Interviewer: What is the target, and where does the binder sit?

Designer: It is a RelE/ParE family toxin from a type II toxin-antitoxin system of Eubacteriales. The binder, an antibody Fv, is modelled against a mostly helical surface with both hydrophobic and charged side chains.

Interviewer: The target sequence is: MKILYTYHDLGGDAIKQFLQTLHPKQQERLLWFITMLLLPRDTIGKPPVKHFQMDRYRRLFELRDKYKTTLSRVIFTYDSKGNVIILEAFIKNHKRKTDAALETALAKLRRIEHDPAQFLLKIDTPDLVKQIV

The starting heavy chain (HC) and light chain (LC) are: VH: QVQLQQSGPRLVRPSQTLSLTCAISGDSVSKSMAIWSWIRQSPSRGLEWLGRTLYKPFRYNDYAVSVKSRITVNPDTSRNQFTLQLNSVTPEDTALYYCARELPTLDQPPSGFDYWGQGTLVTVSS VL: QSALTQPASVSGSPGQSITISCTGTSSDIGYSGYVSWYQQHPDKAPKVLLYEVSERPSGVSSRFSGSKSGNTASLTISGLQAEDQADYHCSSGSFTSPFVFGGGTKLTVL

Here is the predicted structure of the unmutated complex.
């Protein structure tokens, strides 16, 4: 069983508040796709994920969803055990939003690597599924 | 083809525990992201969802408020089945009990029940 | 006591279309919009007809269609046939929320 983590600091975490801003149907869809990330990568039922190929961003992945006209994006990475670390989430309304989000995600990842006790939070995934509405 | 086969006693005395089993073929409790539910049906209340269990990717249980204090739903991965336990039953728990699979899809969350067991009529009476 | 309101019965003649309503609240049908419909013949388990308001599983006739407006979902059966005589149930719910069912509708084919 893979573990779900999020970046977290005094201003909050990368995912919970973002999910609460979405239409309930898109919230449900992203929650479902996030739970699918916790399966082994070679398991049937892969969620819609982009892996960035540029050397600078090769550790980063983007979970993608479109609901009506709203383009939701969740940037994450895997740790060495295959656990999922959520770094950034945003609504894509302009191409430069992704570039800014990738840089923010890298900065958050560096903070986690330096001080995981302060910046890495384990998400209780059942609680996330139950409470996000 | 998925099939759900129920078993368990048909008569239970008040204050005892109702226990039912749902055996699964054509799918796997341990390997699939399907969600497994219990639903009951009575003339006075119609269909009533009772609770669910998910084994993968994480253990997750959720129960209807009306039975939350008395119910347990558990997977049994070694026998590819899941169980219902309903404690402290009363005659109001008399119903036709079904197990069901919540429909898993690759591109959207489960939102309905695509396979149902045959049903088990349970009578709660002295 | 059902959470969703359905008419107790409806009837129609072979070849006609009928519609069964399912009314909930802003906290179920009106909230997420996940609605499913089930057909149940006497002494049989329910069988899914539609999920996510209007999606038909493989093997379900295109005579069954669904829609939703606000807090009310509708099942429409076109080209009514004798074997459509059954009970019909609506439900609202998803993997993050409890499921609730309507009280059921008995369809009589005249």
């Amino acid at each position: 069983m893979k573990i779900l983590y999020t970046y977290h600091d005094l201003g909050g975490d990368a995912i919970k508040q973002f999910l609460q801003t979405l239409h309930p149907k898109q919230q449900e869809r992203l929650l479902w796709f996030i739970t699918m990330l916790l399966l082994p990568r070679d398991t049937i039922g892969k969620p819609p994920v982009k892996h960035f190929q540029m050397d600078r961003y090769r550790r980063l992945f983007e979970l993608r969803d479109k609901y009506k006209t709203t383009l939701s994006r969740v940037i994450f990475t895997y740790d060495s055990k295959g656990n999922v670390i959520i770094l950034e989430a945003f609504i894509k309304n302009h191409k430069r939003k992704t570039d800014a989000a990738l840089e923010t995600a890298l900065a958050k990842l560096r903070r986690i690597e330096h001080d995981p006790a302060q910046f890495l939070l384990k998400i209780d995934t059942p609680d996330l599924v139950k409470q996000i509405v | 083809q998925v099939q759900l086969q129920q078993s368990g006693p048909r008569l239970v005395r008040p204050s005892q525990t109702l226990s039912l089993t749902c055996a699964i073929s054509g799918d796997s409790v341990s390997k699939s992201m399907a969600i497994w539910s219990w639903i009951r049906q009575s003339p006075s209340r119609g269909l009533e969802w009772l609770g669910r269990t998910l084994y993968k990717p994480f253990r997750y249980n959720d129960y209807a408020v009306s039975v939350k204090s008395r119910i347990t739903v558990n997977p049994d991965t070694s026998r590819n089945q899941f169980t219902l336990q309903l404690n402290s039953v009363t005659p109001e728990d008399t119903a036709l009990y079904y197990c069901a699979r919540e429909l898993p899809t690759l591109d959207q969350p489960p939102s309905g029940f695509d396979y149902w067991g045959q049903g088990t009529l349970v009578t709660v009476s002295s | 006591q059902s959470a969703l309101t359905q008419p107790a019965s409806v009837s129609g003649s072979p070849g006609q279309s009928i519609t069964i309503s399912c009314t909930g609240t802003s906290s179920d049908i009106g909230y997420s919009g996940y609605v499913s419909w089930y057909q149940q013949h006497p002494d049989k388990a329910p069988k899914v007809l539609l999920y996510e308001v209007s999606e038909r599983p493989s093997g379900v006739s295109s005579r069954f269609s669904g829609s939703k407006s606000g807090n009310t979902a509708s099942l429409t059966i076109s080209g009514l046939q004798a074997e459509d005589q059954a009970d019909y149930h609506c439900s609202s719910g998803s993997f993050t929320s409890p499921f609730v069912f309507g009280g059921g509708t008995k369809l009589t084919v005249l």

How are candidates compared?

Designer: Each is compared with its parent, the best design so far. All structures and outcomes come from computer prediction, with nothing measured in an assay. Numbering is sequential along each chain, not by an antibody scheme.

Interviewer: What does HC P109I do?

Designer: HC Pro109, in CDR-H3, rests against target Glu28, Arg29 and Trp32. Isoleucine there is expected to reduce affinity. No reliable pose emerges, but proline's ring may hold the loop in a shape that fits this helix.

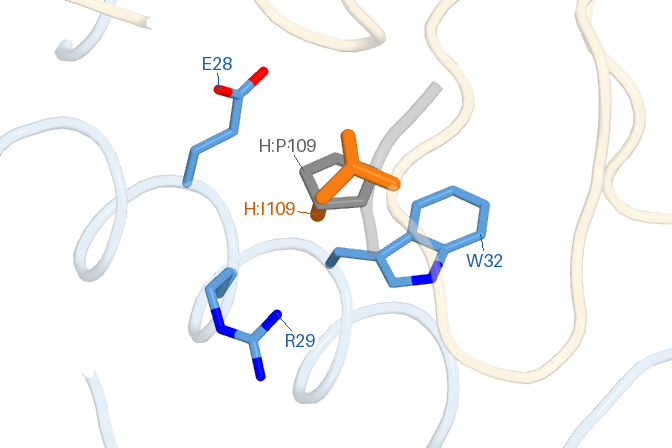
HC P109I is shown with the old side chain in gray, the new in orange, and target Glu28, Arg29 and Trp32 in blue. Each close-up shows one of several predicted models, with close polar atoms joined by dashes; the text counts only contacts that most of the models share.

Interviewer: What about HC F58A with HC Y60I, in CDR-H2?

Designer: HC Phe58 touches target Met1, Thr35, Thr125 and Pro126, while HC Tyr60 meets target Pro126, Val129 and Lys130. This candidate is a far poorer predicted binder. Removing both rings probably sacrifices broad hydrophobic contact, though their separate costs are unknown.

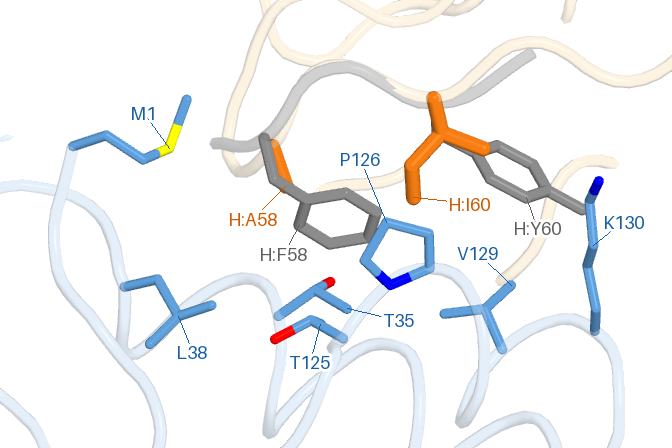
HC F58A and Y60I are overlaid on the parent's pose near target Thr35, Pro126 and Val129.

Interviewer: And HC M33Y with HC P110V?

Designer: HC Met33, in CDR-H1, nestles among target Trp32, Thr35, Met36 and Leu39, and HC Pro110 touches the same tryptophan. The pair is expected to reduce affinity sharply. Tyrosine may fit less easily than flexible methionine, or valine may reshape CDR-H3.

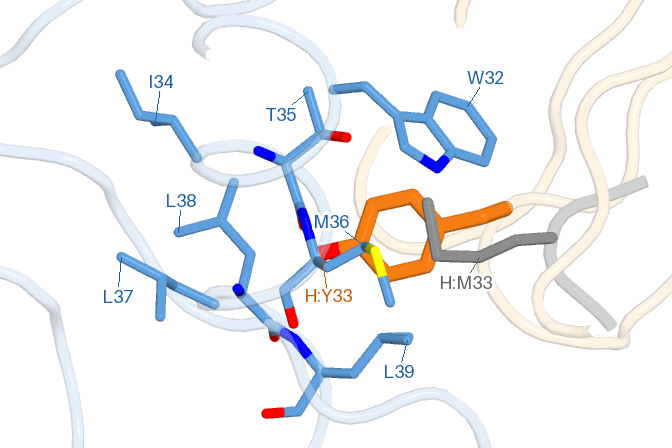
HC M33Y is placed on the parent's pose among target Trp32, Thr35, Met36 and Leu39.

Interviewer: How do LC Y31F and LC S94Q fare together?

Designer: LC Tyr31, in CDR-L1, contacts target Pro24 and Val133. LC Ser94, in CDR-L3, hydrogen-bonds to target Glu28. The result is a much poorer predicted binder. Phenylalanine lacks tyrosine's hydroxyl, and glutamine may be too long to preserve serine's bond; either could matter.

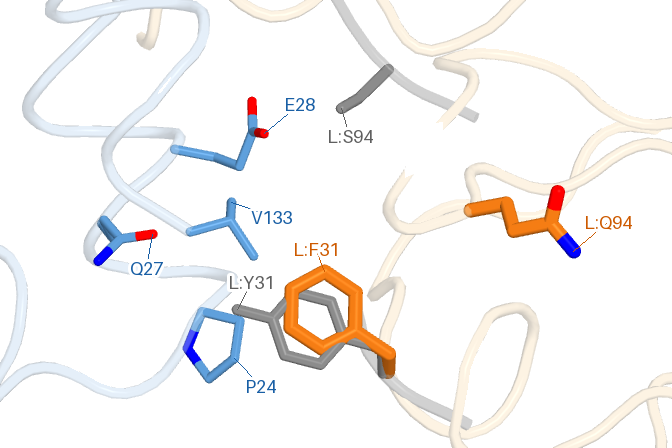
LC Y31F and S94Q appear on the parent's pose with target Pro24, Glu28 and Val133.

Interviewer: What happens with HC P110F alone?

Designer: HC Pro110 lies against target Trp32. Phenylalanine is expected to reduce affinity greatly. Its placement is uncertain, but a compact, rigid proline probably suits the tryptophan better than a bulky aromatic ring does.

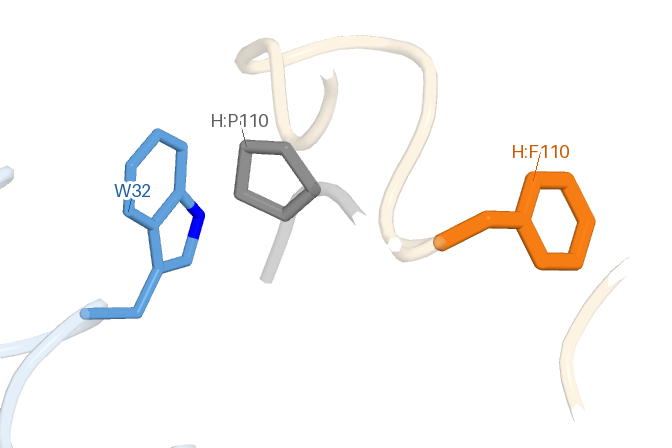
HC P110F is superimposed on the parent's pose beside target Trp32.

Interviewer: And next door, HC P109F?

Designer: This replaces the proline touching target Glu28, Arg29 and Trp32, and gives a far poorer predicted binder. Both isoleucine and phenylalanine are hydrophobic, so hydrophobicity alone seems unable to replace proline's shape.

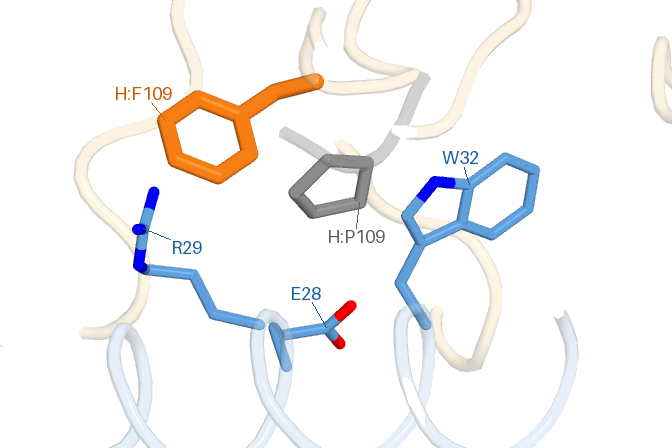
HC P109F is set on the parent's pose by target Glu28, Arg29 and Trp32.

Interviewer: What of LC Y31V with LC T96M?

Designer: LC Tyr31 meets target Pro24 and Val133. LC Thr96, in CDR-L3, touches target Glu28 and Val129 and hydrogen-bonds to that glutamate. Together the substitutions are expected to reduce affinity substantially. Valine's shorter reach or the loss of threonine's hydroxyl could be responsible.

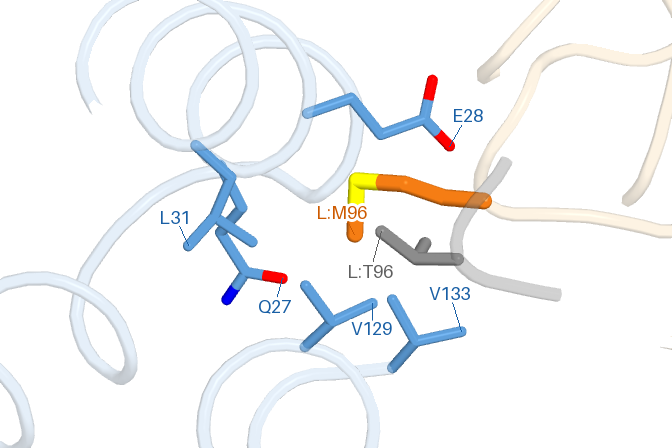
LC T96M is shown with target Glu28, Leu31 and Val129.

Interviewer: And LC Y31W with LC S94N?

Designer: These again replace the tyrosine beside target Pro24 and Val133 and the serine bonded to target Glu28. The candidate is a much poorer predicted binder. Both side chains grow, so crowding is plausible, though there is no dependable structure to show it.

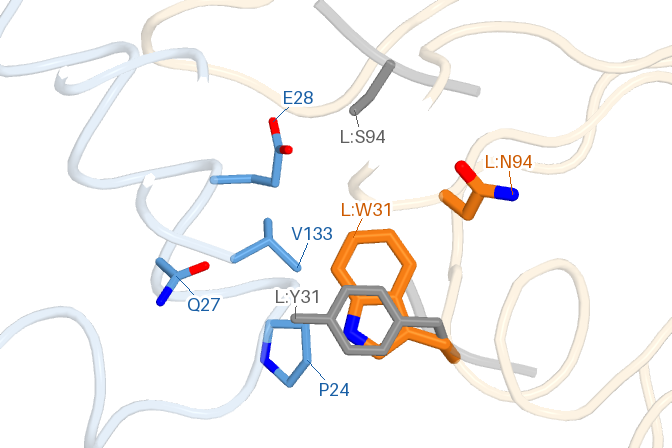
LC Y31W and S94N are laid over the parent's pose near target Pro24, Glu28 and Val133.

Interviewer: What does LC S94Y do by itself?

Designer: LC Ser94 offers its hydroxyl to target Glu28. Tyrosine makes a poorer predicted binder. Its hydroxyl sits much farther from the backbone, suggesting that this bond needs a short side chain, which also fits the glutamine and asparagine candidates.

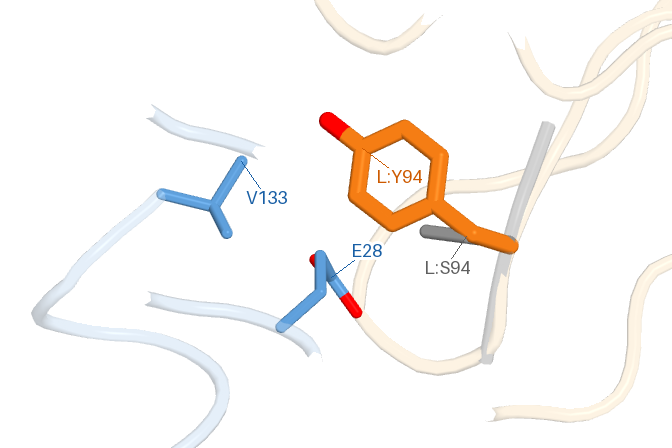
LC S94Y appears beside target Glu28 and Val133.

Interviewer: How about LC F95H?

Designer: LC Phe95, in CDR-L3, sits against target Glu28, Leu31, Trp32 and Val129. Histidine is expected to reduce affinity markedly. A smaller, more polar ring probably matches this largely hydrophobic patch less well.

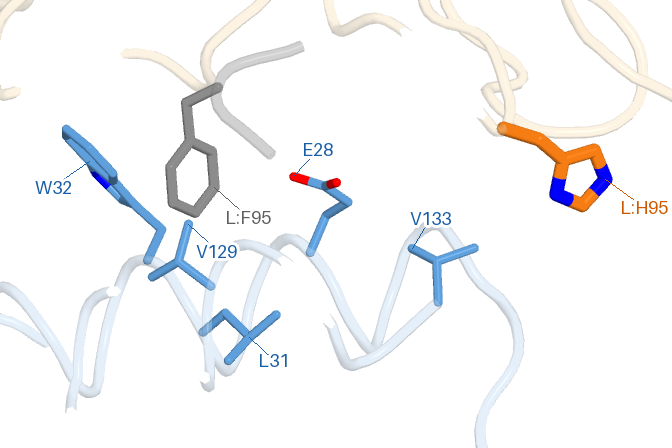
LC F95H is drawn on the parent's pose with target Glu28, Leu31, Trp32 and Val129.

Interviewer: And HC S32A?

Designer: HC Ser32, in CDR-H1, has no consistent contact with the target. With alanine, the candidate is a far better predicted binder and becomes the parent. HC Ala32 touches target Leu39. Elsewhere, HC Ile35 gains contact with target Trp32 and HC Phe58 with target Leu38, while LC Phe95 loses target Glu28. Removing a hydroxyl beside a hydrophobic surface may let the heavy chain settle closer.

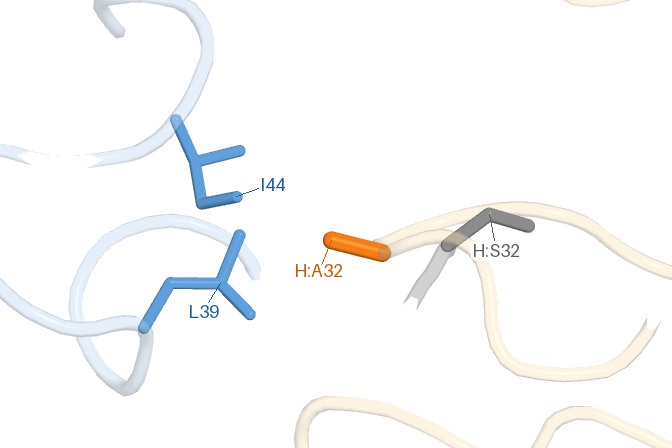
HC S32A is shown near target Leu39 and Ile44.

Interviewer: What does LC F95Y do in this parent?

Designer: Here LC Phe95 contacts target Trp32 and Val129. Adding the hydroxyl is expected to reduce affinity greatly. As with histidine, the likely difficulty is putting a polar group into hydrophobic surroundings.

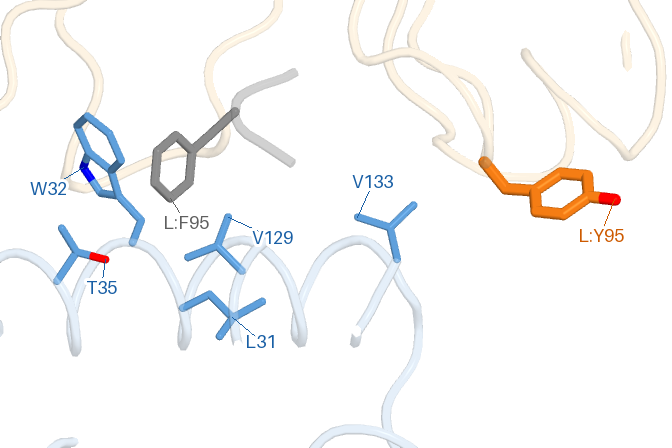
LC F95Y is overlaid on the parent's pose near target Leu31, Trp32 and Val129.

Interviewer: What about HC P57I?

Designer: HC Pro57, in CDR-H2, leans on target Thr35, Leu38 and Leu39. Isoleucine yields a far poorer predicted binder. Its contacts cannot be assigned with confidence, but losing proline may disturb the turn that positions HC Phe58.

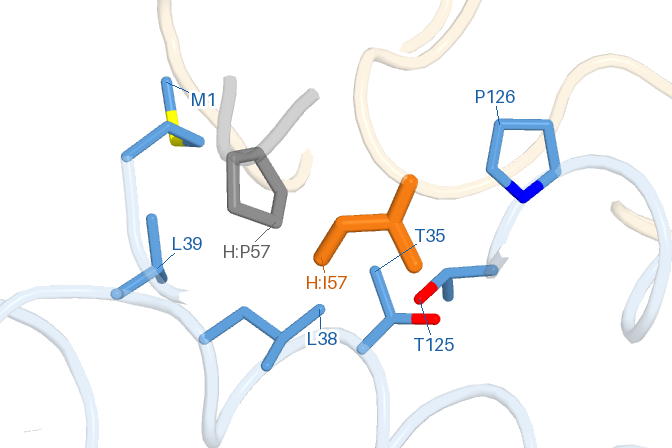
HC P57I is placed on the parent's pose beside target Thr35, Leu38 and Leu39.

Interviewer: And LC T96Y with LC S97R?

Designer: LC Thr96 hydrogen-bonds to target Glu28 and touches target Val129, while LC Ser97 only grazes the glutamate. The pair is expected to enhance affinity, and both are carried forward. LC Tyr96 lies against target Glu28, Leu31, Trp32 and Val129 and hydrogen-bonds to the tryptophan's backbone. LC Arg97 forms a salt bridge with target Glu28.

Elsewhere, LC Ser32 gains contact with target Pro24, LC Lys68 approaches the like-charged target Lys25, and HC Asn61 loses a backbone hydrogen bond with target Lys130. The wider packing and charge pairing probably outweigh the drawbacks, but neither substitution can be credited alone.

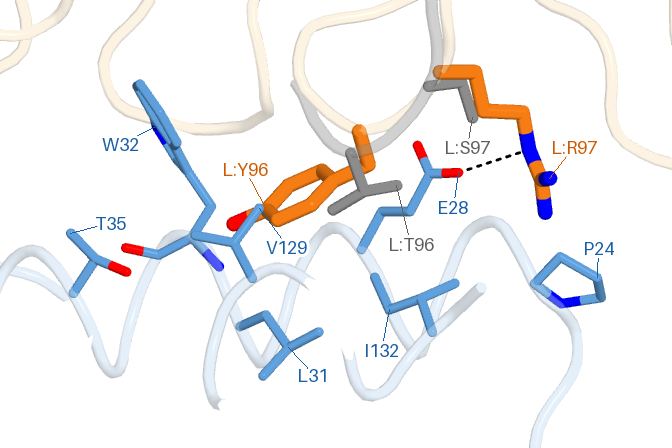
LC T96Y and S97R appear with target Glu28, Leu31, Trp32 and Val129.

Interviewer: How does HC P57Y fare?

Designer: HC Pro57 still meets target Thr35, Leu38 and Leu39. This candidate is a much poorer predicted binder, so proline stays. Like isoleucine, tyrosine may crowd the site or alter the turn.

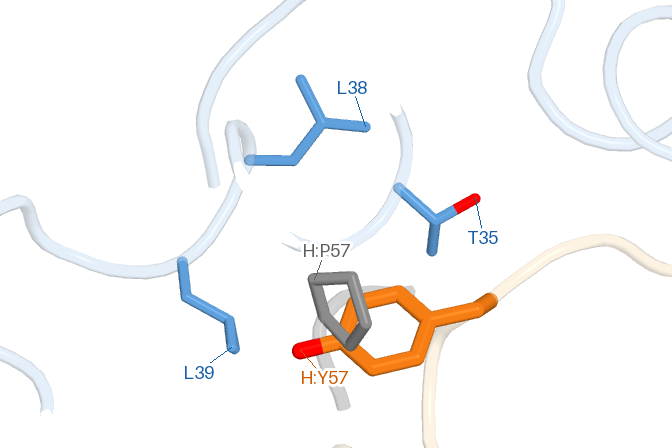
HC P57Y is set on the parent's pose near target Thr35, Leu38 and Leu39.

Interviewer: Which design is best overall?

Designer: The one carrying HC S32A, LC T96Y and LC S97R. It is a far better predicted binder than the start, with moderate confidence in its modelled interface. Its sequence is: VH: QVQLQQSGPRLVRPSQTLSLTCAISGDSVSKAMAIWSWIRQSPSRGLEWLGRTLYKPFRYNDYAVSVKSRITVNPDTSRNQFTLQLNSVTPEDTALYYCARELPTLDQPPSGFDYWGQGTLVTVSS VL: QSALTQPASVSGSPGQSITISCTGTSSDIGYSGYVSWYQQHPDKAPKVLLYEVSERPSGVSSRFSGSKSGNTASLTISGLQAEDQADYHCSSGSFYRPFVFGGGTKLTVL

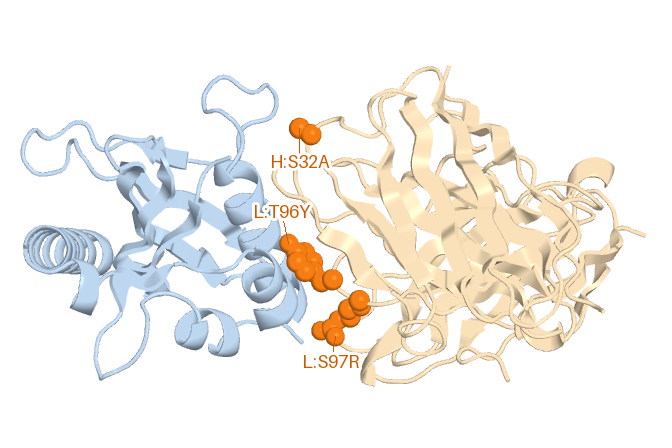
The whole final complex shows the target in pale blue, the binder in pale orange, and side chains that differ from the start as orange spheres.

Interviewer: So what does this target want from a binder?

Designer: The predictions favor close hydrophobic cover of target Trp32, Thr35, Leu38 and Leu39. That comes from a small nonpolar HC Ala32, with HC Met33 and Ile35 nearby, and the compact rings of HC Pro57, Pro109 and Pro110. Aromatic side chains gather around target Val129: HC Phe58 and Tyr60, and LC Phe95 and Tyr96.

At target Glu28, they favor a short hydrogen-bond donor, LC Ser94, and the positive charge of LC Arg97, assessed only together with LC Tyr96. LC Tyr31 covers target His23 and Pro24, though its individual importance is unresolved, as is that of HC Met33, Phe58 and Tyr60.

The predictions argue against swapping those prolines for bulkier residues, removing both CDR-H2 aromatic contacts, enlarging LC Ser94, or making LC Phe95 more polar.